A helical minibinder against a Dokdonella acyl-CoA hydrolase

The target, an acyl-CoA hydrolase from Dokdonella: MRSEAAGTEARVVEIVFPHHCNHLGTLFGGQALAWMDKAAFLAASRFCGRTVVTARSDRIDFRRAVRLGEIVELVATVVGVGRSSMTVRVGLSSEATPGAPSALATSGEFVMVAVDQDGRAVAVDRAIGA

The starting design, a minibinder of 78 residues: SRYEKLKKEIFSLIKEVKKMYKKGIISKRQASVMIEKLEDILELLETDDDSEDYVEKQINGFNSLIEFLIKAYEEANQ

Predicted complex (target, then binder):
Amino acid sequence: MRSEAAGTEARVVEIVFPHHCNHLGTLFGGQALAWMDKAAFLAASRFCGRTVVTARSDRIDFRRAVRLGEIVELVATVVGVGRSSMTVRVGLSSEATPGAPSALATSGEFVMVAVDQDGRAVAVDRAIGA
Amino acid sequence: SRYEKLKKEIFSLIKEVKKMYKKGIISKRQASVMIEKLEDILELLETDDDSEDYVEKQINGFNSLIEFLIKAYEEANQ
């Protein structure tokens, strides 16, 4: 790891709407991934000050179903930095019962790559935007 | 106008969410999240001339969610 990336994070809060769900009222896995990718994008963009693209997602673990009407909180944290890449850990937590403590429902890691306006990979450097 | 109709609907939804919270139908956190999203939608309506279709779709989603939450509450208290 090239740098001390701890503390750079993004938080995204959603509430599960009917159109996010299958006919049983369970959040689509694809929708959960879309929210996680957005959170990873926000964390990585905030870290490097540039547009980023997702290069891959790793170890996606759907631990628990998320239901219609639940509050979902995504926390994305930059945990590693390469030359042009950032590893972002994303957790998706939900309140299974209104007012209950949130519990982790899905987790994963996203590799985000800093790019220029031509879409070419560029070095990650937080200090350049200052 | 469509803009003014959509704006009125957003304010009506904010009032409904606050009312649902006071009645115990939703939690404080559910109300807070729903109101924040409604405020974001209002800001989008006010700042993006091309947002009206998107905003209307979001309002319809809120109406569906609210209907579900009220029904779930009524069934739990029957």
């Amino acid at each position: 790891m090239r740098s001390e990336a701890a503390g750079t994070e993004a938080r995204v809060v959603e509430i599960v709407f009917p159109h996010h769900c299958n006919h049983l009222g369970t959040l689509f896995g694809g929708q959960a991934l879309a929210w996680m990718d957005k959170a990873a994008f926000l964390a990585a963009s905030r870290f490097c000050g540039r547009t980023v693209v997702t290069a891959r997602s790793d170890r996606i673990d759907f631990r628990r179903a998320v239901r219609l009407g639940e509050i979902v909180e995504l926390v994305a944290t930059v945990v590693g930095v390469g030359r042009s890449s950032m590893t972002v850990r994303v957790g998706l937590s939900s309140e299974a019962t209104p007012g209950a403590p949130s519990a982790l429902a899905t987790s994963g890691e996203f590799v985000m790559v800093a790019v220029d306006q031509d879409g070419r990979a560029v070095a990650v450097d937080r200090a350049i935007g200052a | 106008s469509r803009y003014e109709k959509l704006k009125k609907e957003i304010f009506s939804l904010i009032k409904e969410v606050k009312k649902m919270y006071k009645k115990g139908i939703i939690s404080k956190r559910q109300a807070s999240v729903m109101i924040e999203k409604l405020e974001d939608i209002l800001e989008l309506l006010e700042t993006d001339d091309d947002s009206e279709d998107y905003v209307e779709k979001q309002i319809n989603g809120f109406n569906s969610l609210i209907e579900f939450l009220i029904k779930a509450y009524e069934e739990a208290n029957q």

The site centred on the target's strand residues Val13, Glu14, Ile15, Gly69 and Ile71, with Phe17, Pro18 and Leu68 nearby. The binder's second helix supplied Arg29, Gln30, Val33, Met34 and Lys37 to the interface, and its third supplied Phe62, Ser64, Leu65 and Phe68. All structures and binding outcomes here were computed, and none was measured. Each variant was made from, and compared with, the best design so far, called the working design.

1. What S64I produced was weaker predicted binding. Serine and isoleucine, on the binder's third helix, both lay against the target's Pro18, so the larger side chain found no new partner. Meanwhile the binder's Val33 and Lys37 lost their packing with target Val13 and Glu14, suggesting that the branched residue shifted the fit. Ser64 stayed.

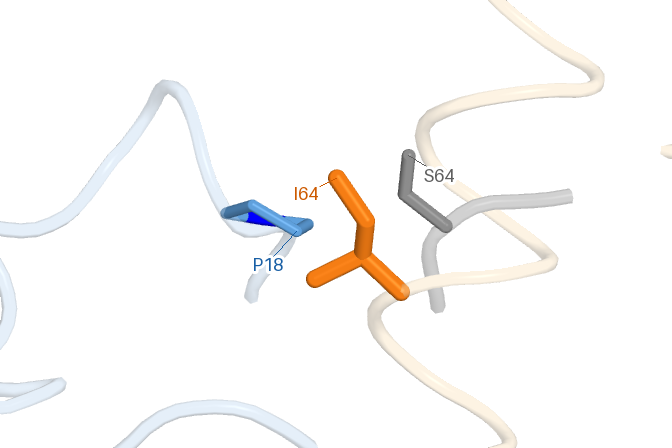
S64I beside target Pro18, with the old side chain in gray, the new one in orange and target residues in blue. In every panel, a dashed line is a polar contact in that particular model; only those that persist from model to model count as bonds in the text.

2. The G61W variant looked, in the prediction, neither better nor worse than the working design. Glycine on the third helix had only grazed the target's Phe17 and Pro18, whereas tryptophan rested against Phe17 and His19. The binder's Gln30 reached target Ile15, and Leu65 replaced Ser64 against Pro18. These extra contacts brought no clear benefit, and the edit was dropped.

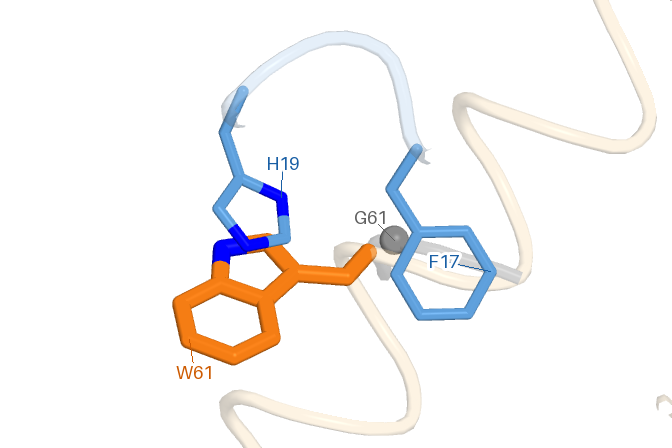
G61W with target Phe17 and His19.

3. Once R29E was introduced, the modelled interaction weakened. Arginine on the second helix had formed salt bridges with the target's Glu73 and Glu95. Glutamate still touched target Ile71, but put a negative charge near Glu95. Exchanging attraction for repulsion probably explained the loss, and Arg29 was retained.

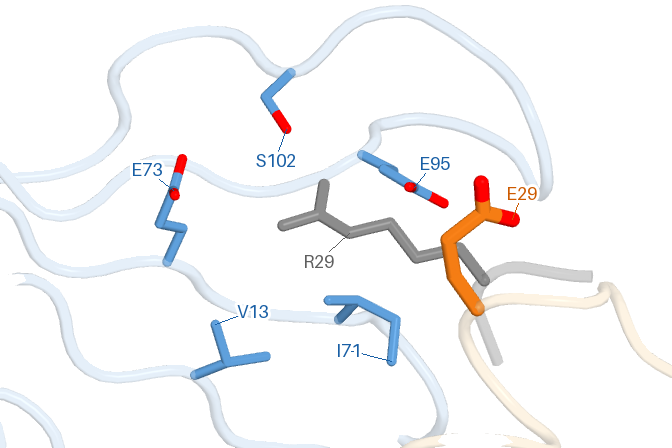
R29E with target Ile71, Glu73 and Glu95 among the residues drawn.

4. The L69F variant was predicted to bind more strongly than the working design. Leucine on the third helix had made no lasting contact, while phenylalanine reached the target's Ile15 and Gly69. Glycine leaves its backbone exposed, which may have offered a good seat for a flat ring. Although the binder's Arg29 lost its salt bridge to target Glu73, this variant became the working design.

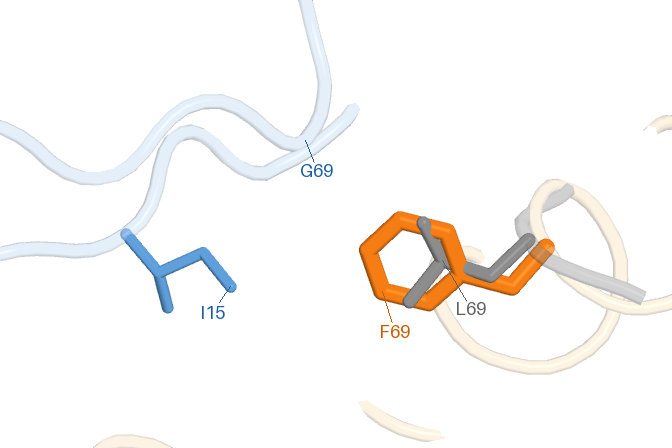
L69F with target Ile15 and Gly69.

5. In the computation, E9Q appeared to be neutral. The position lay on the binder's first helix, where neither glutamate nor glutamine held any contact with the target. Removing a charge away from the interface evidently mattered little, and the edit was not kept.

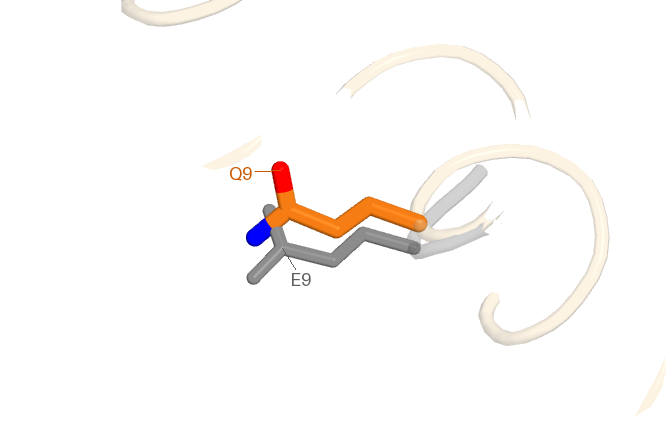
E9Q, with no target residue near enough to be drawn.

6. For F69M, predicted binding was down. Where the binder's phenylalanine had sat firmly against the target's Ile15 and Gly69, methionine only brushed them. A flexible, nonpolar chain seemed a poor substitute for the broad, rigid ring, and Phe69 remained.

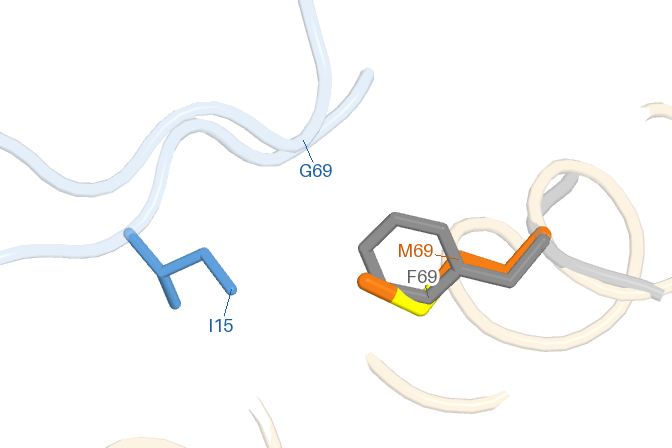
F69M with target Ile15 and Gly69.

7. Q30F produced much weaker predicted binding. Glutamine on the second helix had lain against the target's Ile15 and Ile71 and hydrogen-bonded to the backbone of Gly69. Phenylalanine touched Gly69 and Ile71 but gave up the bond, and Ile15 lost contact with binder positions 30, 65 and 69. The ring was probably too bulky to let the helices settle, and Gln30 stayed.

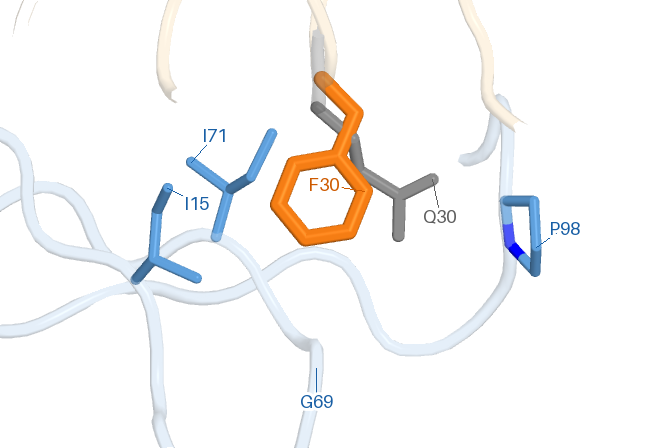
Q30F with target Ile15, Gly69, Ile71 and Pro98.

8. The G61N variant looked like a better binder in the prediction. Glycine had only skimmed the target's Phe17, Pro18 and His19, while asparagine made steady contact with Phe17 and His19. Filling this space may have helped, although tryptophan had reached the same residues without benefit in an earlier design, so contact alone did not explain the gain. Asn61 joined Phe69 in the working design.

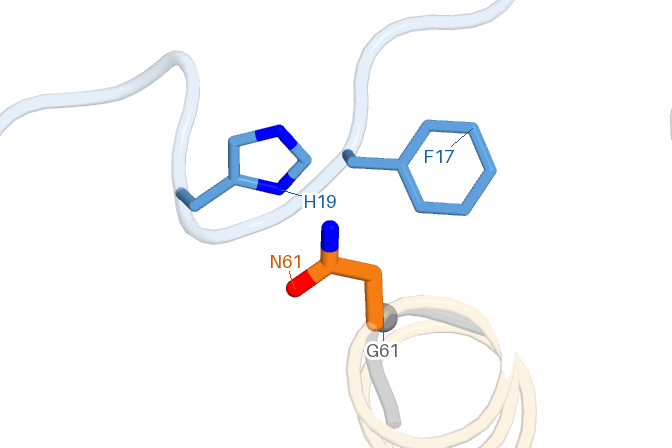
G61N with target Phe17 and His19.

9. With Q30W in place, the modelled interaction weakened greatly. Tryptophan spread over the target's Gly69, Glu70, Ile71 and Pro98, but lacked glutamine's hydrogen bond and its contact with Ile15. The binder's Phe62 gained Ile15, while Arg29, Lys37 and Leu65 lost their packing with target Ile71, Glu14 and Ile15, respectively. As with phenylalanine, a large ring seemed to displace its neighbours, and the edit was rejected.

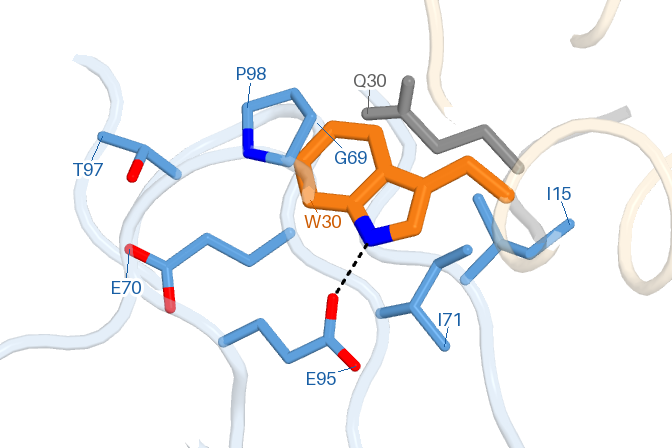
Q30W with target Ile15, Gly69, Glu70, Ile71 and Pro98 among the residues drawn.

10. The S64A variant was expected to bind about as strongly as the working design. Alanine met the target's Pro18 just as serine had, so the hydroxyl appeared dispensable. Taken with the isoleucine result, this suggested that small size mattered more than polarity here. Ser64 was left in place.

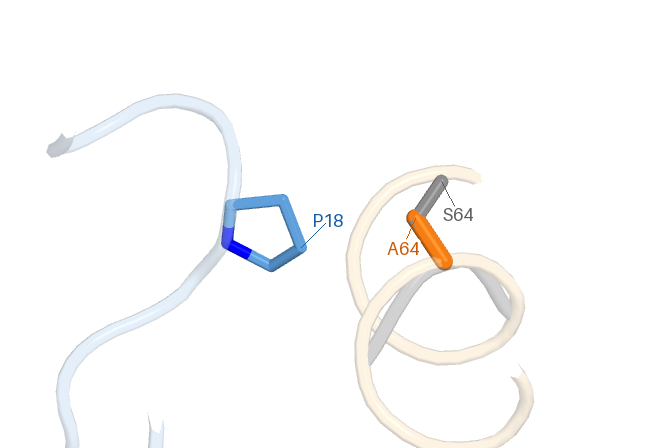
S64A with target Pro18.

11. Q30L appeared to be neutral for predicted binding. Leucine kept glutamine's contacts with the target's Ile15 and Ile71 but could not hydrogen-bond to Gly69. The binder's Val33 also lost target Ile71, and Leu65 and Phe69 lost Ile15. Since these losses were tolerated, similar ones could not alone explain the aromatic variants, and size seemed the likelier distinction. Gln30 was retained.

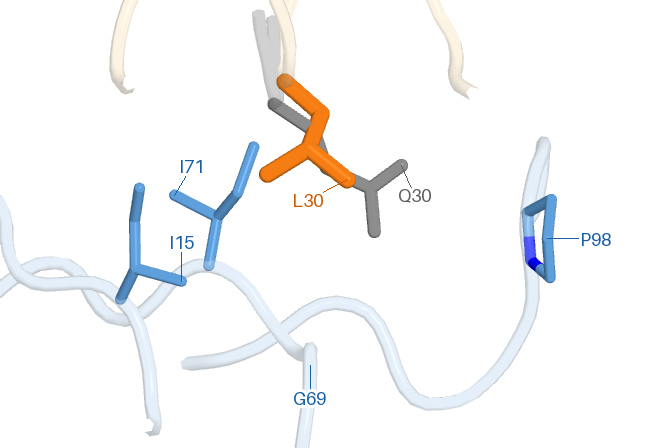
Q30L with target Ile15, Gly69, Ile71 and Pro98.

12. For L65F, predicted binding was sharply down. Leucine on the third helix had nestled among the target's Ile15, Phe17 and Pro18, and phenylalanine kept these partners and added Gly69. The binder's Met34 gained target Phe17, and Asn61 gained a hydrogen bond to His19. However, binder Asn61, Ser64 and Phe69 came away from Phe17, Pro18 and Ile15, respectively. The ring probably overfilled a space that leucine fitted, and Leu65 stayed.

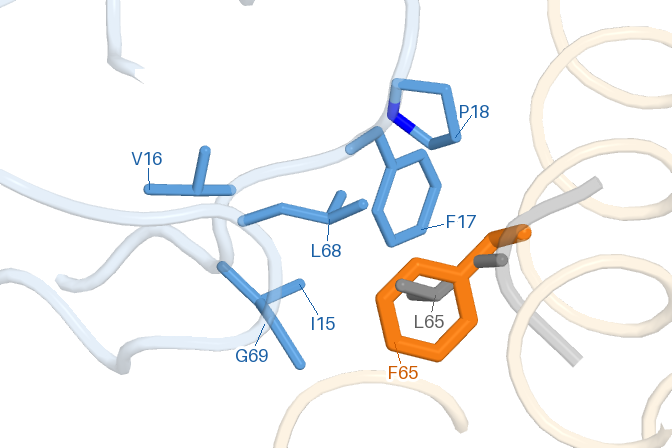
L65F with target Ile15, Phe17, Pro18 and Gly69 among the residues drawn.

13. What N61Y produced was essentially unaltered predicted binding. Tyrosine lay against the target's Phe17 and His19, as asparagine had. The position evidently had room for a ring, but the added bulk offered no advantage, and the working design kept Asn61.

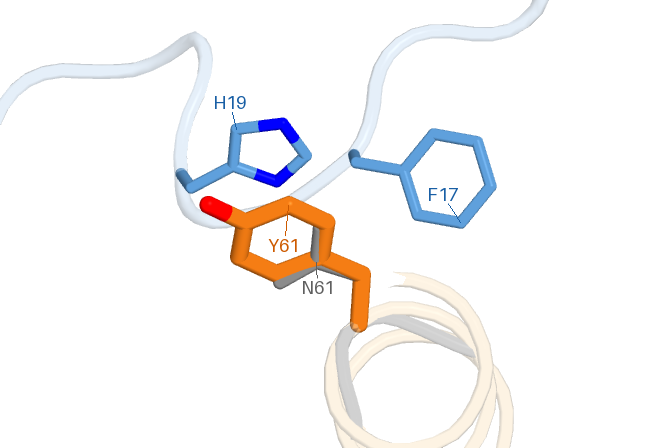
N61Y with target Phe17 and His19.

14. The K37Y variant looked like a worse binder in the model. Lysine on the second helix had rested along the target's Glu14 and Ile15 and formed a salt bridge with Glu14. Tyrosine held no lasting contact, and the binder's Gln30 also lost Ile15. A stiff, uncharged ring seemed unable to engage this stretch of strand, so Lys37 remained.

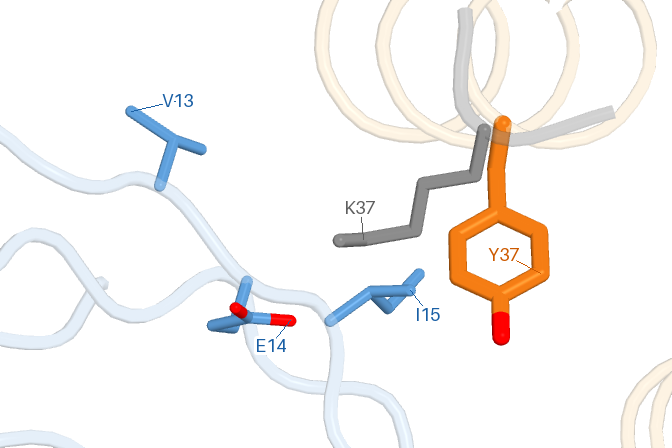
K37Y with target Val13, Glu14 and Ile15.

15. After K37R was introduced, the modelled interaction stayed about the same. Arginine exchanged lysine's packing and salt bridge for a hydrogen bond to the backbone of the target's Val13, while the binder's Val33 lost contact with that residue. The Glu14 bridge thus seemed replaceable, provided that a long, basic side chain still reached the strand. The edit was not carried forward.

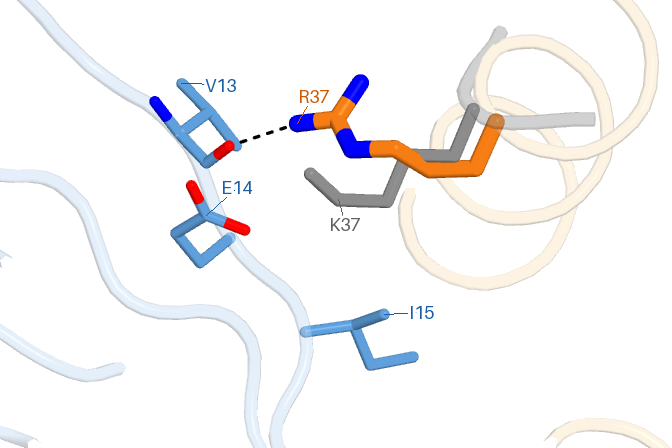
K37R with target Val13, Glu14 and Ile15.

16. The F69A variant was predicted to bind far less strongly than the working design. Alanine was too short to reach the target's Ile15 and Gly69, which the ring had covered. The loss exceeded that seen with methionine, consistent with a need to fill this space with nonpolar surface. Phe69 stayed.

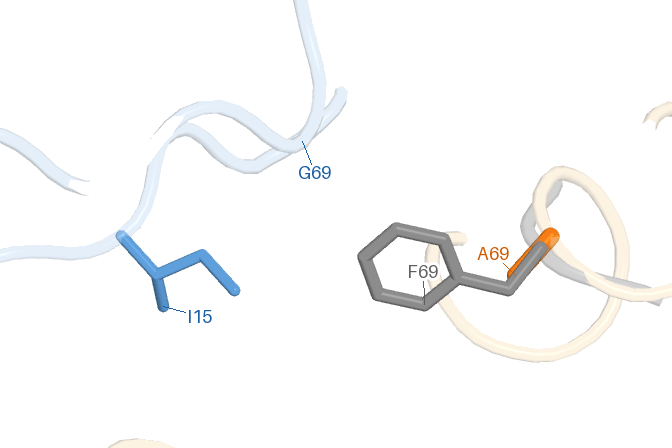
F69A with target Ile15 and Gly69.

17. In the computation, L65R appeared to compromise binding severely. The variant could not be placed reliably on the target, so its contacts were unknown. Leucine had occupied a nonpolar patch formed by the target's Ile15, Phe17 and Pro18, where burying a charge would probably be costly. Leu65 was retained.

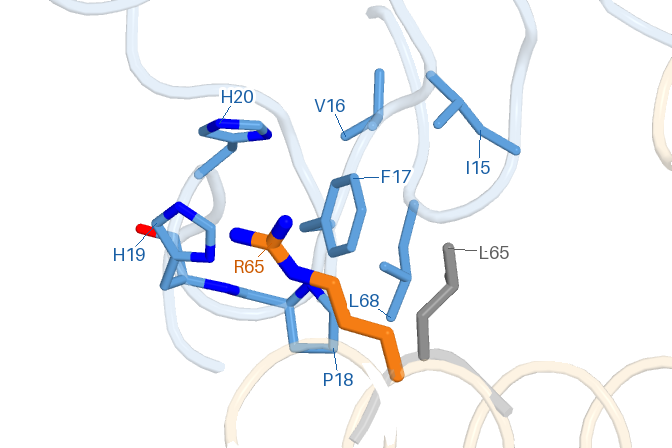
L65R laid onto the earlier design's pose, with target Ile15, Phe17 and Pro18 among the residues drawn.

18. For F69R, predicted binding was far down. Arginine touched the target's Gly69 and hydrogen-bonded to its backbone, but lost the ring's contact with Ile15. The binder's Asn61 gained a hydrogen bond to target His19, while Arg29, Gln30 and Lys37 lost packing with Ile71, Ile15 and Glu14, respectively. New polar bonds apparently could not replace the nonpolar fit, and the edit was rejected.

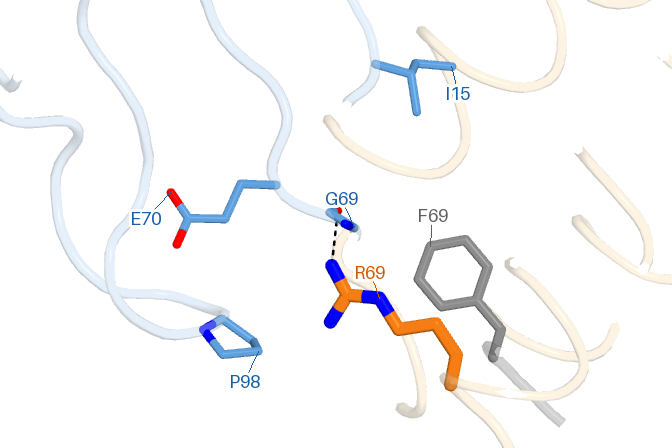
F69R with target Ile15, Gly69, Glu70 and Pro98.

The best design overall carried L69F and G61N. It was predicted to bind far better than the starting design, and its interface was modelled with confidence.

Its sequence: SRYEKLKKEIFSLIKEVKKMYKKGIISKRQASVMIEKLEDILELLETDDDSEDYVEKQINNFNSLIEFFIKAYEEANQ

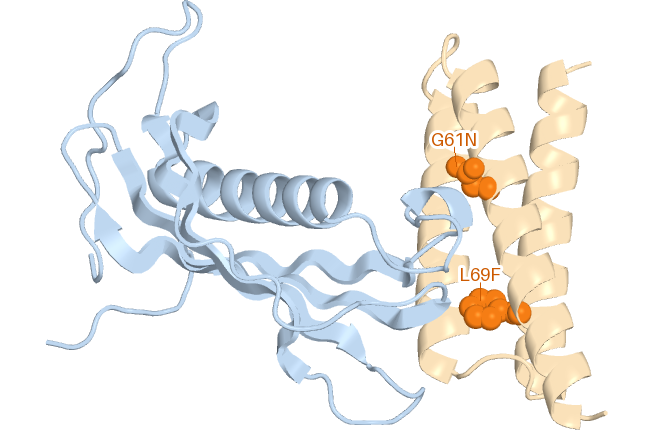
The final complex, with the target in pale blue, the binder in pale orange and the side chains that differ from the start as orange spheres.

The predictions favored a closely fitted, nonpolar cover over the target's Ile15, Phe17, Pro18 and Gly69. Binder position 69 did best with phenylalanine, ahead of leucine, methionine, alanine and arginine, while position 65 preferred leucine to a ring or a charge. Position 30 accepted the medium-sized glutamine or leucine, and position 64 the small serine or alanine. At position 61, beside target Phe17 and His19, asparagine improved on glycine and tyrosine did about as well, although tryptophan had brought no gain. The binder's Val33, Met34, Phe62 and Phe68 completed the nonpolar face but were never varied.

Around this core, the predictions favored basic side chains: arginine at binder position 29, near target Glu95, and lysine or arginine at 37, beside target Val13 and Glu14. They disfavored a negative charge at 29, arginine at 65 or 69, a bulky branched residue at 64, and aromatic rings at 30, 37 or 65.